Scientist: The target is kelch-like protein 10 from Pseudopipra pipra, possibly just one domain: MSGRNWSIANELRLEGTFCDVIIRVNGVEFKAHKLILSCQSTYFRTLFTSTDKMVYEIPGVSAEMMGLIIDYAYTETVPITEDNVESLLAAADQFGVKGIVNLCSEFLISRL

The starting nanobody, numbered sequentially rather than by an antibody scheme, is: EVQLVESGGGLVQAGGSLRLSCVASGITISNHLLAWYRQPPGNERDWVATIIDDDIRYADSVKGRFTVSRDNAKNTLYLQMNSLEPEDTATYYCWDEPAEIWGQGTLVTVSS

Modelled complex:
């Protein structure tokens, strides 16, 4: 039950249960699980296998976009709008989140 | 003292090339996650490229035009910028993830 497993993992994240990393962006902290982020983001996979920190400062992204990236990693859903698609695509590209890159690219192509 | 110093910026005509350097002192940057960011005038700092070991990623806006390399003997990260466009005008910064430090930046101005 993969959909159920993601729902439970997201509940645990929001409770802070079993979280082993904090992602800090512009003073906003996101508690998360290294394993979950690594499964969905090639950037985080490389980062967490190359280093061993509990807190990571991530520059060059807004807290809003990081929140969407992390939510996607746990739910495989993301709200895409005309207002956010370009920023979201840029962030997803940076963090190697192919699912979001594909969704944003399809959204933008449909508007040509 | 741990320090990153960017250099190589300047004024260049559209279609031209520049090579930026980021020299590290007080740390050894081999095997570090390193990144280039840029801040266009009046805008937020945007991701340009990341290097971890042999894994190099580029923002879509610079793919095929910019190349990152690292010279461990000189403790230096490079950004080769070809086919420059006015939209590439920005202050360019390097970032070292383990030390969580920025350089002071080097200004690139691309005239039409």
């Amino acid at each position: 039950m993969s959909g159920r497993n993601w729902s439970i993992a997201n509940e645990l994240r929001l409770e802070g249960t079993f979280c082993d990393v904090i992602i800090r962006v512009n003073g906003v902290e996101f508690k998360a699980h290294k394993l979950i982020l690594s499964c969905q983001s090639t950037y985080f996979r490389t980062l967490f296998t190359s280093t061993d920190k509990m807190v990571y400062e991530i520059p060059g992204v807004s807290a809003e976009m990081m929140g969407l990236i992390i939510d996607y990693a746990y739910t495989e859903t993301v709200p895409i709008t005309e207002d956010n698609v370009e920023s979201l695509l840029a962030a997803a590209d940076q963090f190697g989140v192919k699912g979001i890159v594909n969704l944003c690219s399809e959204f933008l192509i449909s508007r040509l | 003292e741990v320090q990153l110093v960017e250099s190589g910026g300047g004024l260049v005509q559209a279609g031209g090339s520049l090579r930026l350097s980021c020299v590290a002192s007080g740390i050894t940057i081999s095997n570090h996650l390193l990144a280039w960011y840029r801040q266009p005038p009046g805008n937020e700092r945007d991701w340009v490229a990341t290097i971890i070991d042999d894994d190099i990623r580029y923002a879509d806006s610079v793919k095929g035009r910019f190349t990152v390399s690292r010279d461990n003997a000189k403790n230096t990260l490079y950004l080769q910028m070809n086919s420059l466009e006015p939209e590439d005008t920005a202050t360019y910064y390097c970032w070292d993830e383990p030390a969580e430090i920025w350089g002071q930046g080097t200004l690139v101005t691309v005239s039409s």

How does it sit?

Colleague: Its CDR1 and CDR2 lie against the target's helical Thr42, Tyr43 and Thr46. In CDR3, Glu97 and Glu100 form salt bridges with target Lys53, while Trp95 joins framework Tyr37 and Trp102 against target Pro59. All structures and outcomes here are predicted, with no binding measured.

Scientist: What does R57N+E97Q do?

Colleague: The predicted effect is positive, making this mutant the current lead. In CDR2, Asn57 gives up arginine's contacts with target Thr42 and Tyr43. In CDR3, Gln97 trades the salt bridge for hydrogen bonds to target Tyr43 and the Glu57 backbone. An amide can donate bonds that a carboxylate cannot, which may help, but neither edit is isolated.

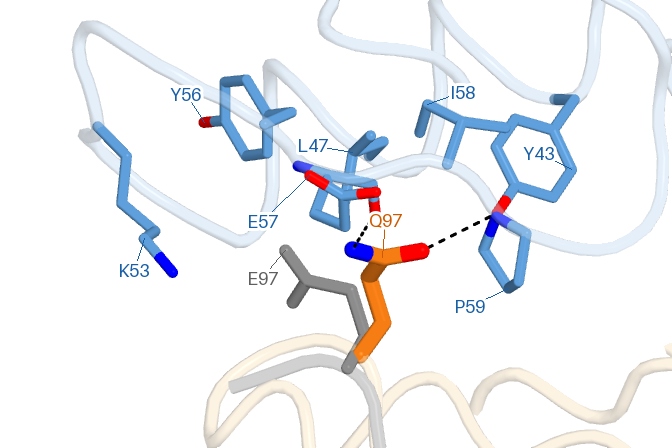
E97Q near target Tyr43, Lys53 and Glu57, with the old side chain gray, the new orange and the target blue. Dashes in these pictures mark polar contacts in a single prediction; the text counts only contacts that most of the models share.

Scientist: And I52V+E100K?

Colleague: Strongly negative, with no reliable placement predicted. Valine shortens a CDR2 side chain that rested on target Thr46, and lysine puts a positive charge where Glu100 paired with target Lys53. Either could be responsible.

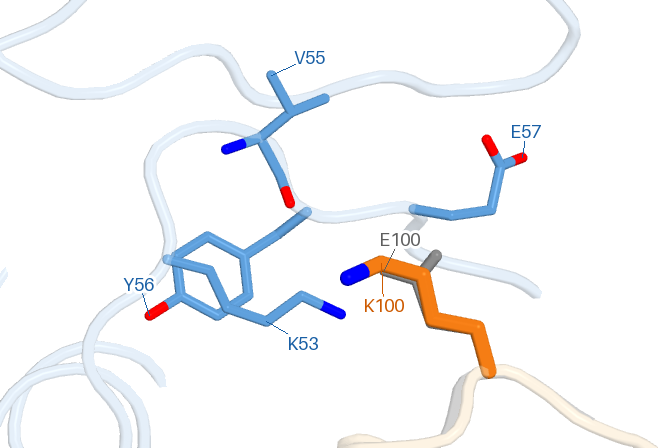
E100K, laid onto the earlier pose, near target Lys53 and Glu57.

Scientist: What about Q97M?

Colleague: The predicted effect is very negative, and the pose becomes uncertain. Methionine has similar reach, but no amide to bond with target Tyr43 and the Glu57 backbone.

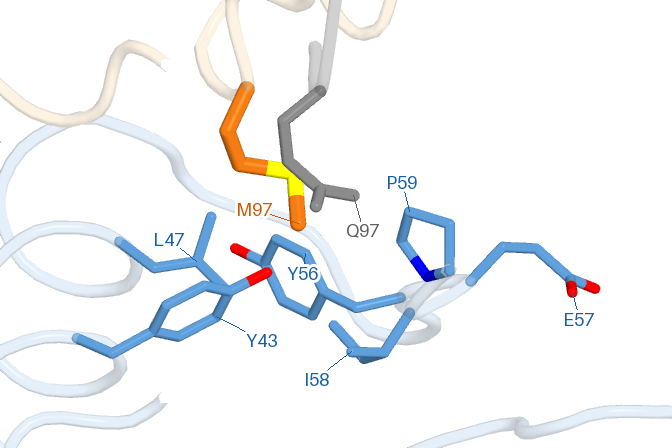
Q97M beside target Tyr43, Leu47 and Glu57.

Scientist: How does T50F, in CDR2, fare?

Colleague: It comes out negative. Threonine only grazes target Tyr43, whereas phenylalanine packs against it, and binder Asp60 gains a backbone hydrogen bond to target Asp93. Those added contacts don't explain the decline.

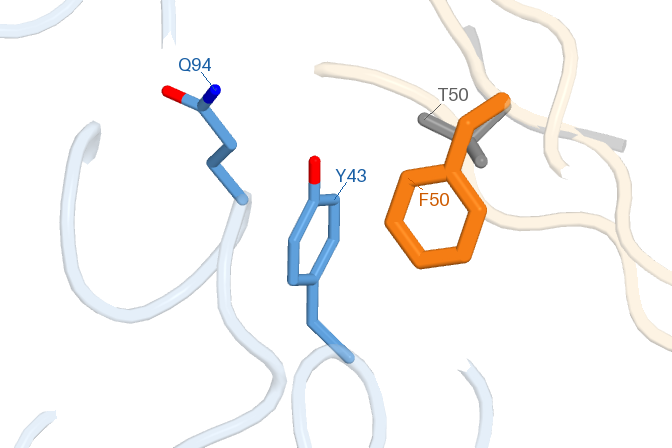
T50F with target Tyr43 and Gln94.

Scientist: And Q97V?

Colleague: A large negative effect is predicted, without a dependable pose. Valine is short, branched and nonpolar, so it cannot reproduce glutamine's side-chain hydrogen bonds.

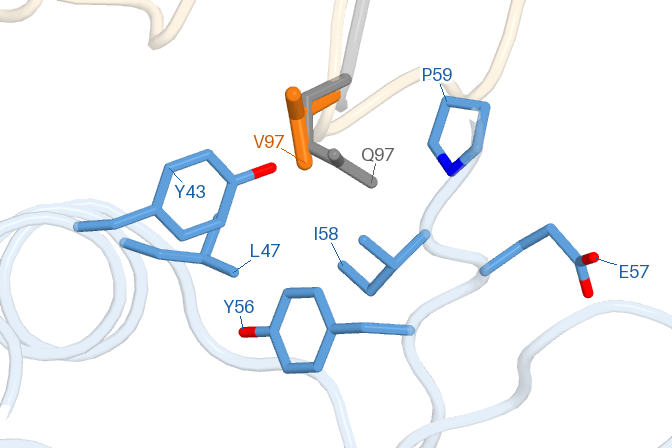
Q97V near target Tyr43, Leu47 and Glu57.

Scientist: What happens with Q97K?

Colleague: This is also sharply negative, and the binder finds no convincing position. Lysine can donate hydrogen bonds, but brings a positive charge near target Lys53. The neutral amide seems to matter here.

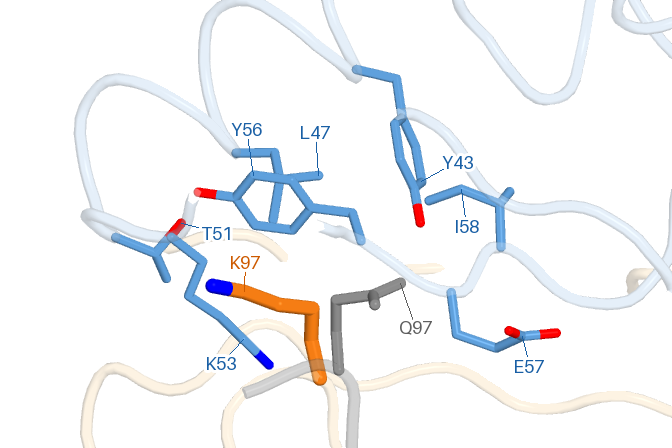
Q97K, overlaid on the earlier pose, near target Tyr43, Lys53 and Glu57.

Scientist: What of E100R?

Colleague: The prediction is heavily negative, with no trustworthy pose. Glu100 pairs with target Lys53 and bonds to the Glu57 backbone. Arginine reverses the charge, probably turning attraction into repulsion.

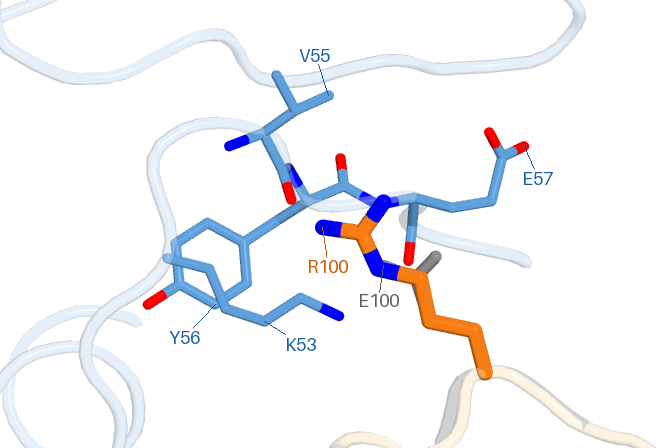
E100R, placed on the earlier pose, beside target Lys53 and Glu57.

Scientist: And L33I+E100D?

Colleague: Markedly negative, again leaving the placement unresolved. Isoleucine moves the branch point of a CDR1 side chain that packed on target Tyr43 and Leu47. Aspartate keeps the charge at 100 but shortens its reach toward target Lys53. Both look conservative, and their effects can't be separated.

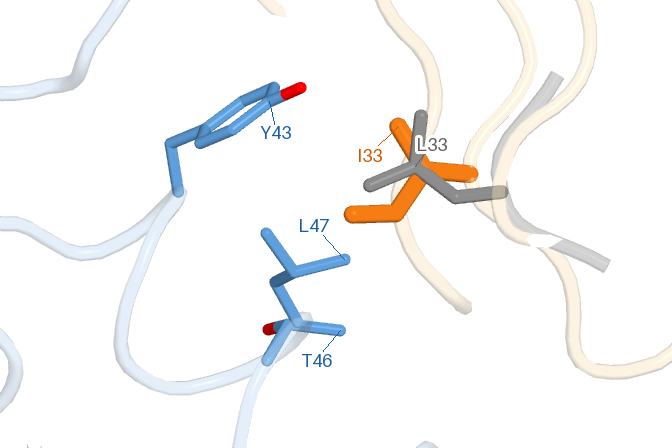
L33I with target Tyr43, Thr46 and Leu47.

Scientist: What does D55Y do in CDR2?

Colleague: Its predicted effect is strongly positive, and it becomes the current lead. Aspartate has no lasting contact, while tyrosine packs on target Thr42 and Tyr43 and hydrogen-bonds to Thr42. The pose shifts: binder Leu33 leaves target Tyr43 and, with Thr50, takes over target Pro59 from Tyr37, while framework Trp47 meets target Gly60. The gain could come from the ring, the lost charge or the new seating.

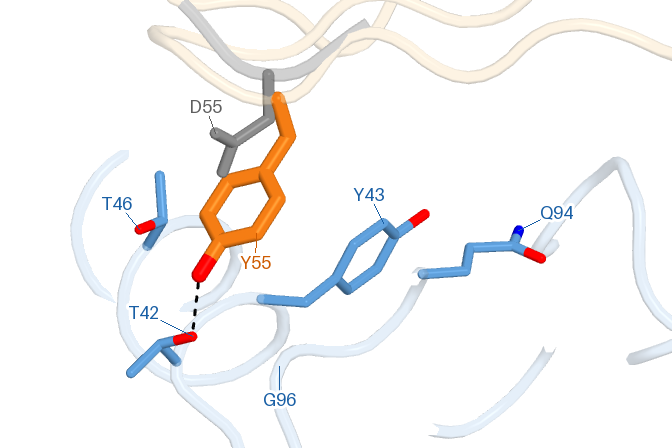
D55Y near target Thr42 and Tyr43, with the old binder laid onto the new pose.

Scientist: How about Y55N+P98Y?

Colleague: The effect is positive, so this is now the current lead. Asn55 merely brushes the target helix, suggesting that the ring there is dispensable in this combination. In CDR3, Tyr98 keeps proline's packing on target Thr51 and backbone bond to Lys53, and adds packing against that lysine. A ring suits lysine's long hydrocarbon stem, though the two edits share the credit.

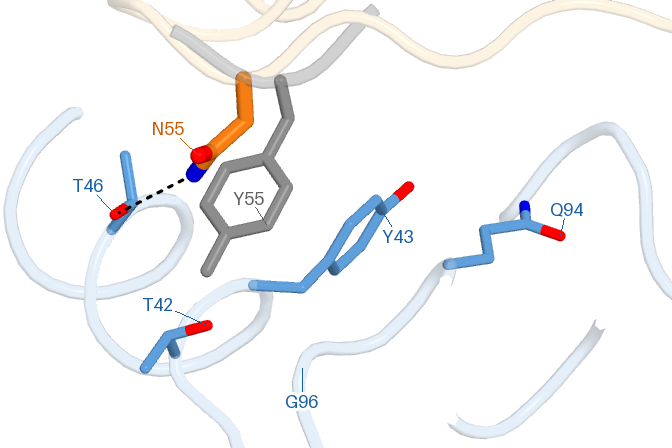
Y55N beside target Thr42, Tyr43 and Thr46.

Scientist: And D53N+Q97E?

Colleague: The predicted effect is deeply negative. In CDR2, Asn53 swaps packing on target Thr46 for a hydrogen bond to Ser50. Glu97 gains a salt bridge with target Lys53 and packing on Leu47 and Tyr56, but loses the bond to the Glu57 backbone.

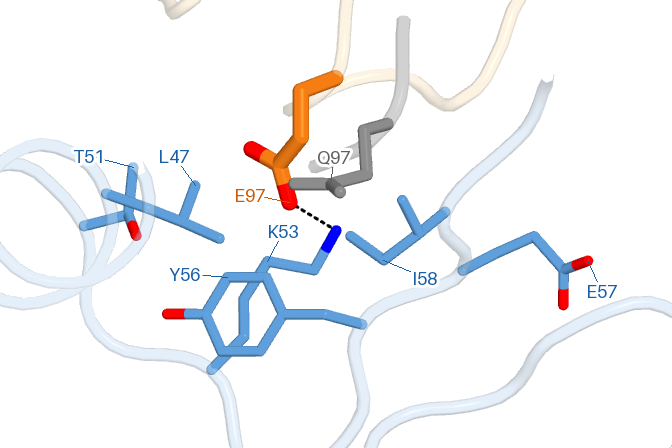
Q97E among target Leu47, Lys53, Tyr56 and Glu57.

Scientist: What comes of L33F+N57S?

Colleague: A large negative effect. Phe33 lies on target Tyr43, Thr46 and Leu47 without leucine's contact to Pro59, and Ser57 loses asparagine's packing on target Gln94. The pose shifts, bringing binder Tyr37 back onto target Pro59. Either the added bulk or the shortening could be the cause.

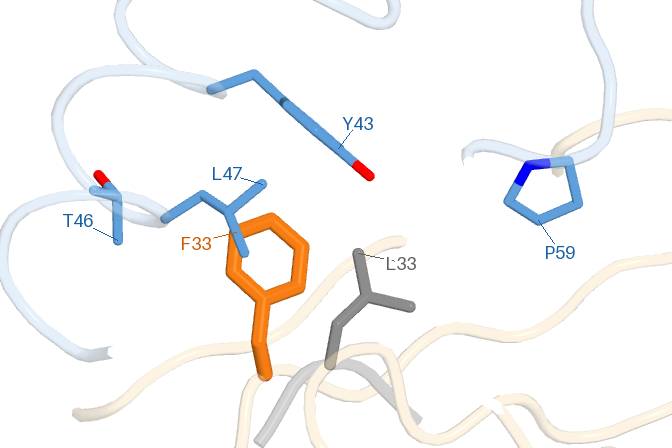
L33F with target Tyr43, Thr46, Leu47 and Pro59.

Scientist: And Q97E alone?

Colleague: By itself it is strongly negative. Glutamate forms the salt bridge with target Lys53 but drops the bond to the Glu57 backbone, and binder Leu33, Trp47 and Thr50 lose their hold on target Pro59 and Gly60. I infer that the amide's bond is worth more here than another charge pair.

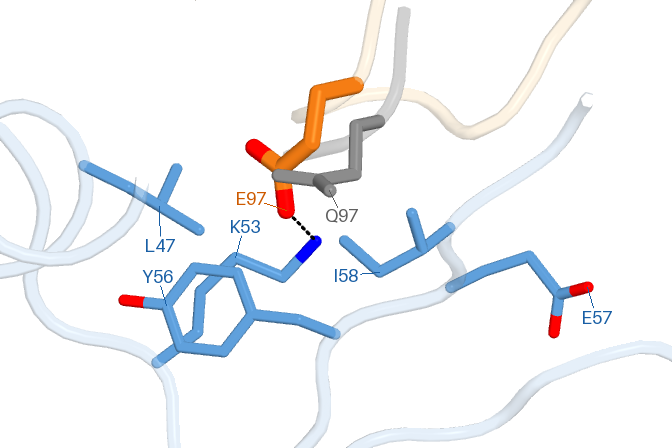
Q97E near target Lys53, Tyr56 and Glu57.

Scientist: What about N31D+T50I?

Colleague: The prediction turns steeply negative. In CDR1, Asp31 loses a faint touch on target Ser50 and Thr51. Ile50 packs on target Tyr43 and Gln94 instead of Pro59, which binder Tyr37 takes as the pose moves. As with phenylalanine, a larger hydrophobic residue at 50 accompanies a decline, though Asp31 may contribute.

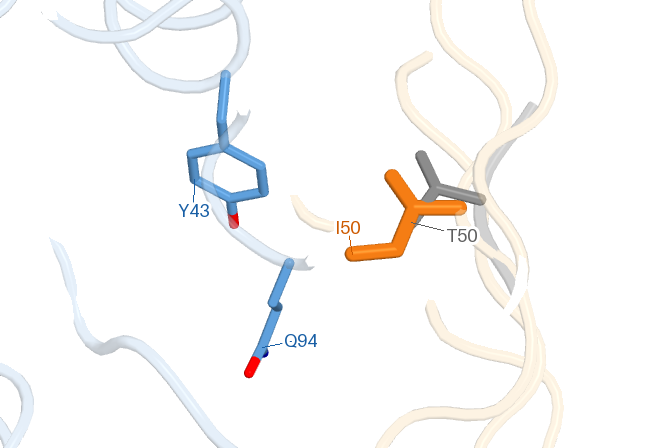
T50I near target Tyr43 and Gln94, with the old binder overlaid on the new pose.

Scientist: How does N57S+Y98M come out?

Colleague: Substantially negative. Ser57 loses target Gln94 and only skims Asp93. Met98 keeps the backbone bond to target Lys53, but packs on Ser50 and Thr51 rather than the lysine. The binder shifts, and its Leu33 leaves target Leu47 and Pro59.

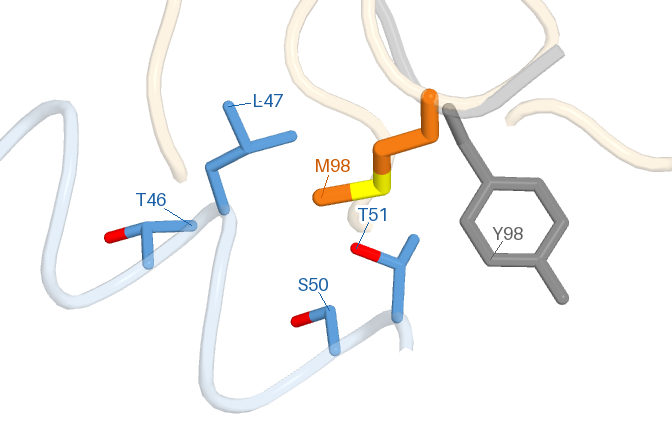
Y98M near target Ser50 and Thr51, with the old binder placed on the new pose.

Scientist: And I56T+Y98I?

Colleague: Here too the predicted effect is very negative. Position 56 in CDR2 makes no steady contact either way. Ile98 retains target Thr51 and the backbone bond but loses packing on Lys53, and the pose changes. That fits a role for the ring, although Thr56 could act indirectly.

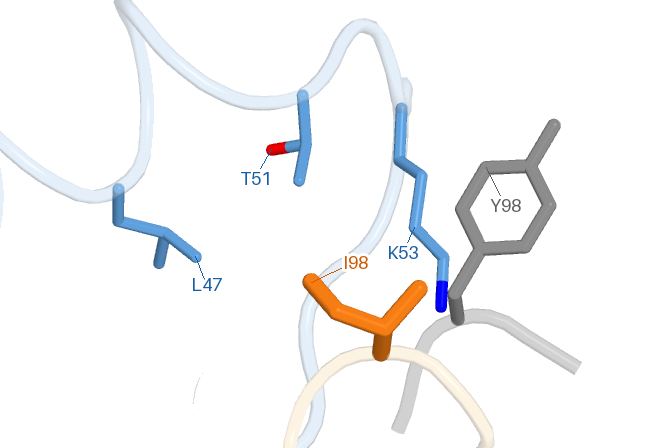
Y98I beside target Leu47, Thr51 and Lys53.

Scientist: What does N57Y give?

Colleague: A strongly negative prediction. Tyrosine loses asparagine's contact with target Gln94 and finds no replacement. Binder Tyr37 again takes over target Pro59 and Gly60 from Leu33 and Trp47. The ring may be too large for the current lead's seating.

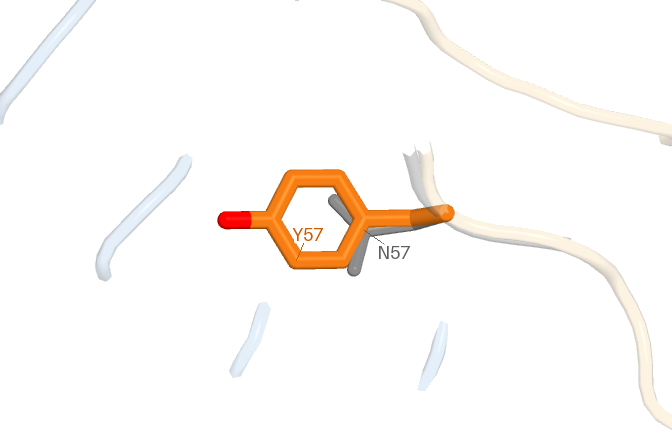
N57Y, with the old binder laid onto the new pose and no target residue close enough to draw.

Scientist: And D53L?

Colleague: The predicted effect is essentially neutral, so the current lead stays. Leucine packs on target Thr46 as aspartate does, and binder Gln97 picks up target Tyr56. The charge at 53 appears unnecessary.

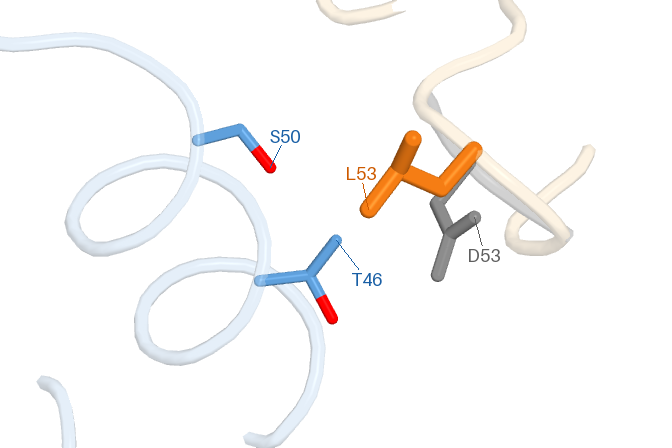
D53L with target Thr46 and Ser50.

Scientist: Which design is best overall?

Colleague: The one carrying D55N+R57N+E97Q+P98Y. It ranks far above the start, with a confidently predicted interface: EVQLVESGGGLVQAGGSLRLSCVASGITISNHLLAWYRQPPGNERDWVATIIDDNINYADSVKGRFTVSRDNAKNTLYLQMNSLEPEDTATYYCWDQYAEIWGQGTLVTVSS

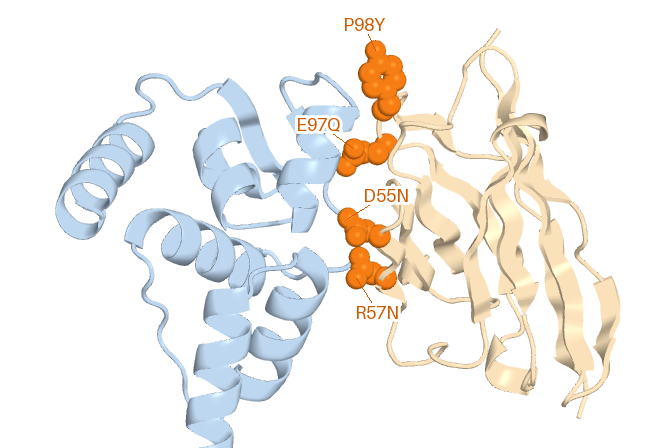
The final complex, with the target pale blue, the binder pale orange and the changed side chains as orange spheres.

Scientist: So what does this target want from a binder?

Colleague: The predictions favor a CDR3 fitted to the target's stretch from Thr51 to Pro59. That means a neutral amide at 97 for the Glu57 backbone, glutamate at 100 for Lys53, probably an aromatic at 98 against Thr51 and Lys53, and Trp95 on Glu57 and Pro59.

They also favor the seating with binder Leu33 and a small Thr50 on target Pro59, Trp47 on Gly60, Ile52 on Thr46 and Leu47, and a compact Asn57 on Gln94. Binder position 53 accepts aspartate or leucine, and the better designs have an uncharged residue at 55.

They argue against positive charge at 100, charged or hydrophobic replacements at 97, and bulk at 50 or 57. An extra contact or salt bridge is no guarantee of a better prediction, especially when that seating is lost.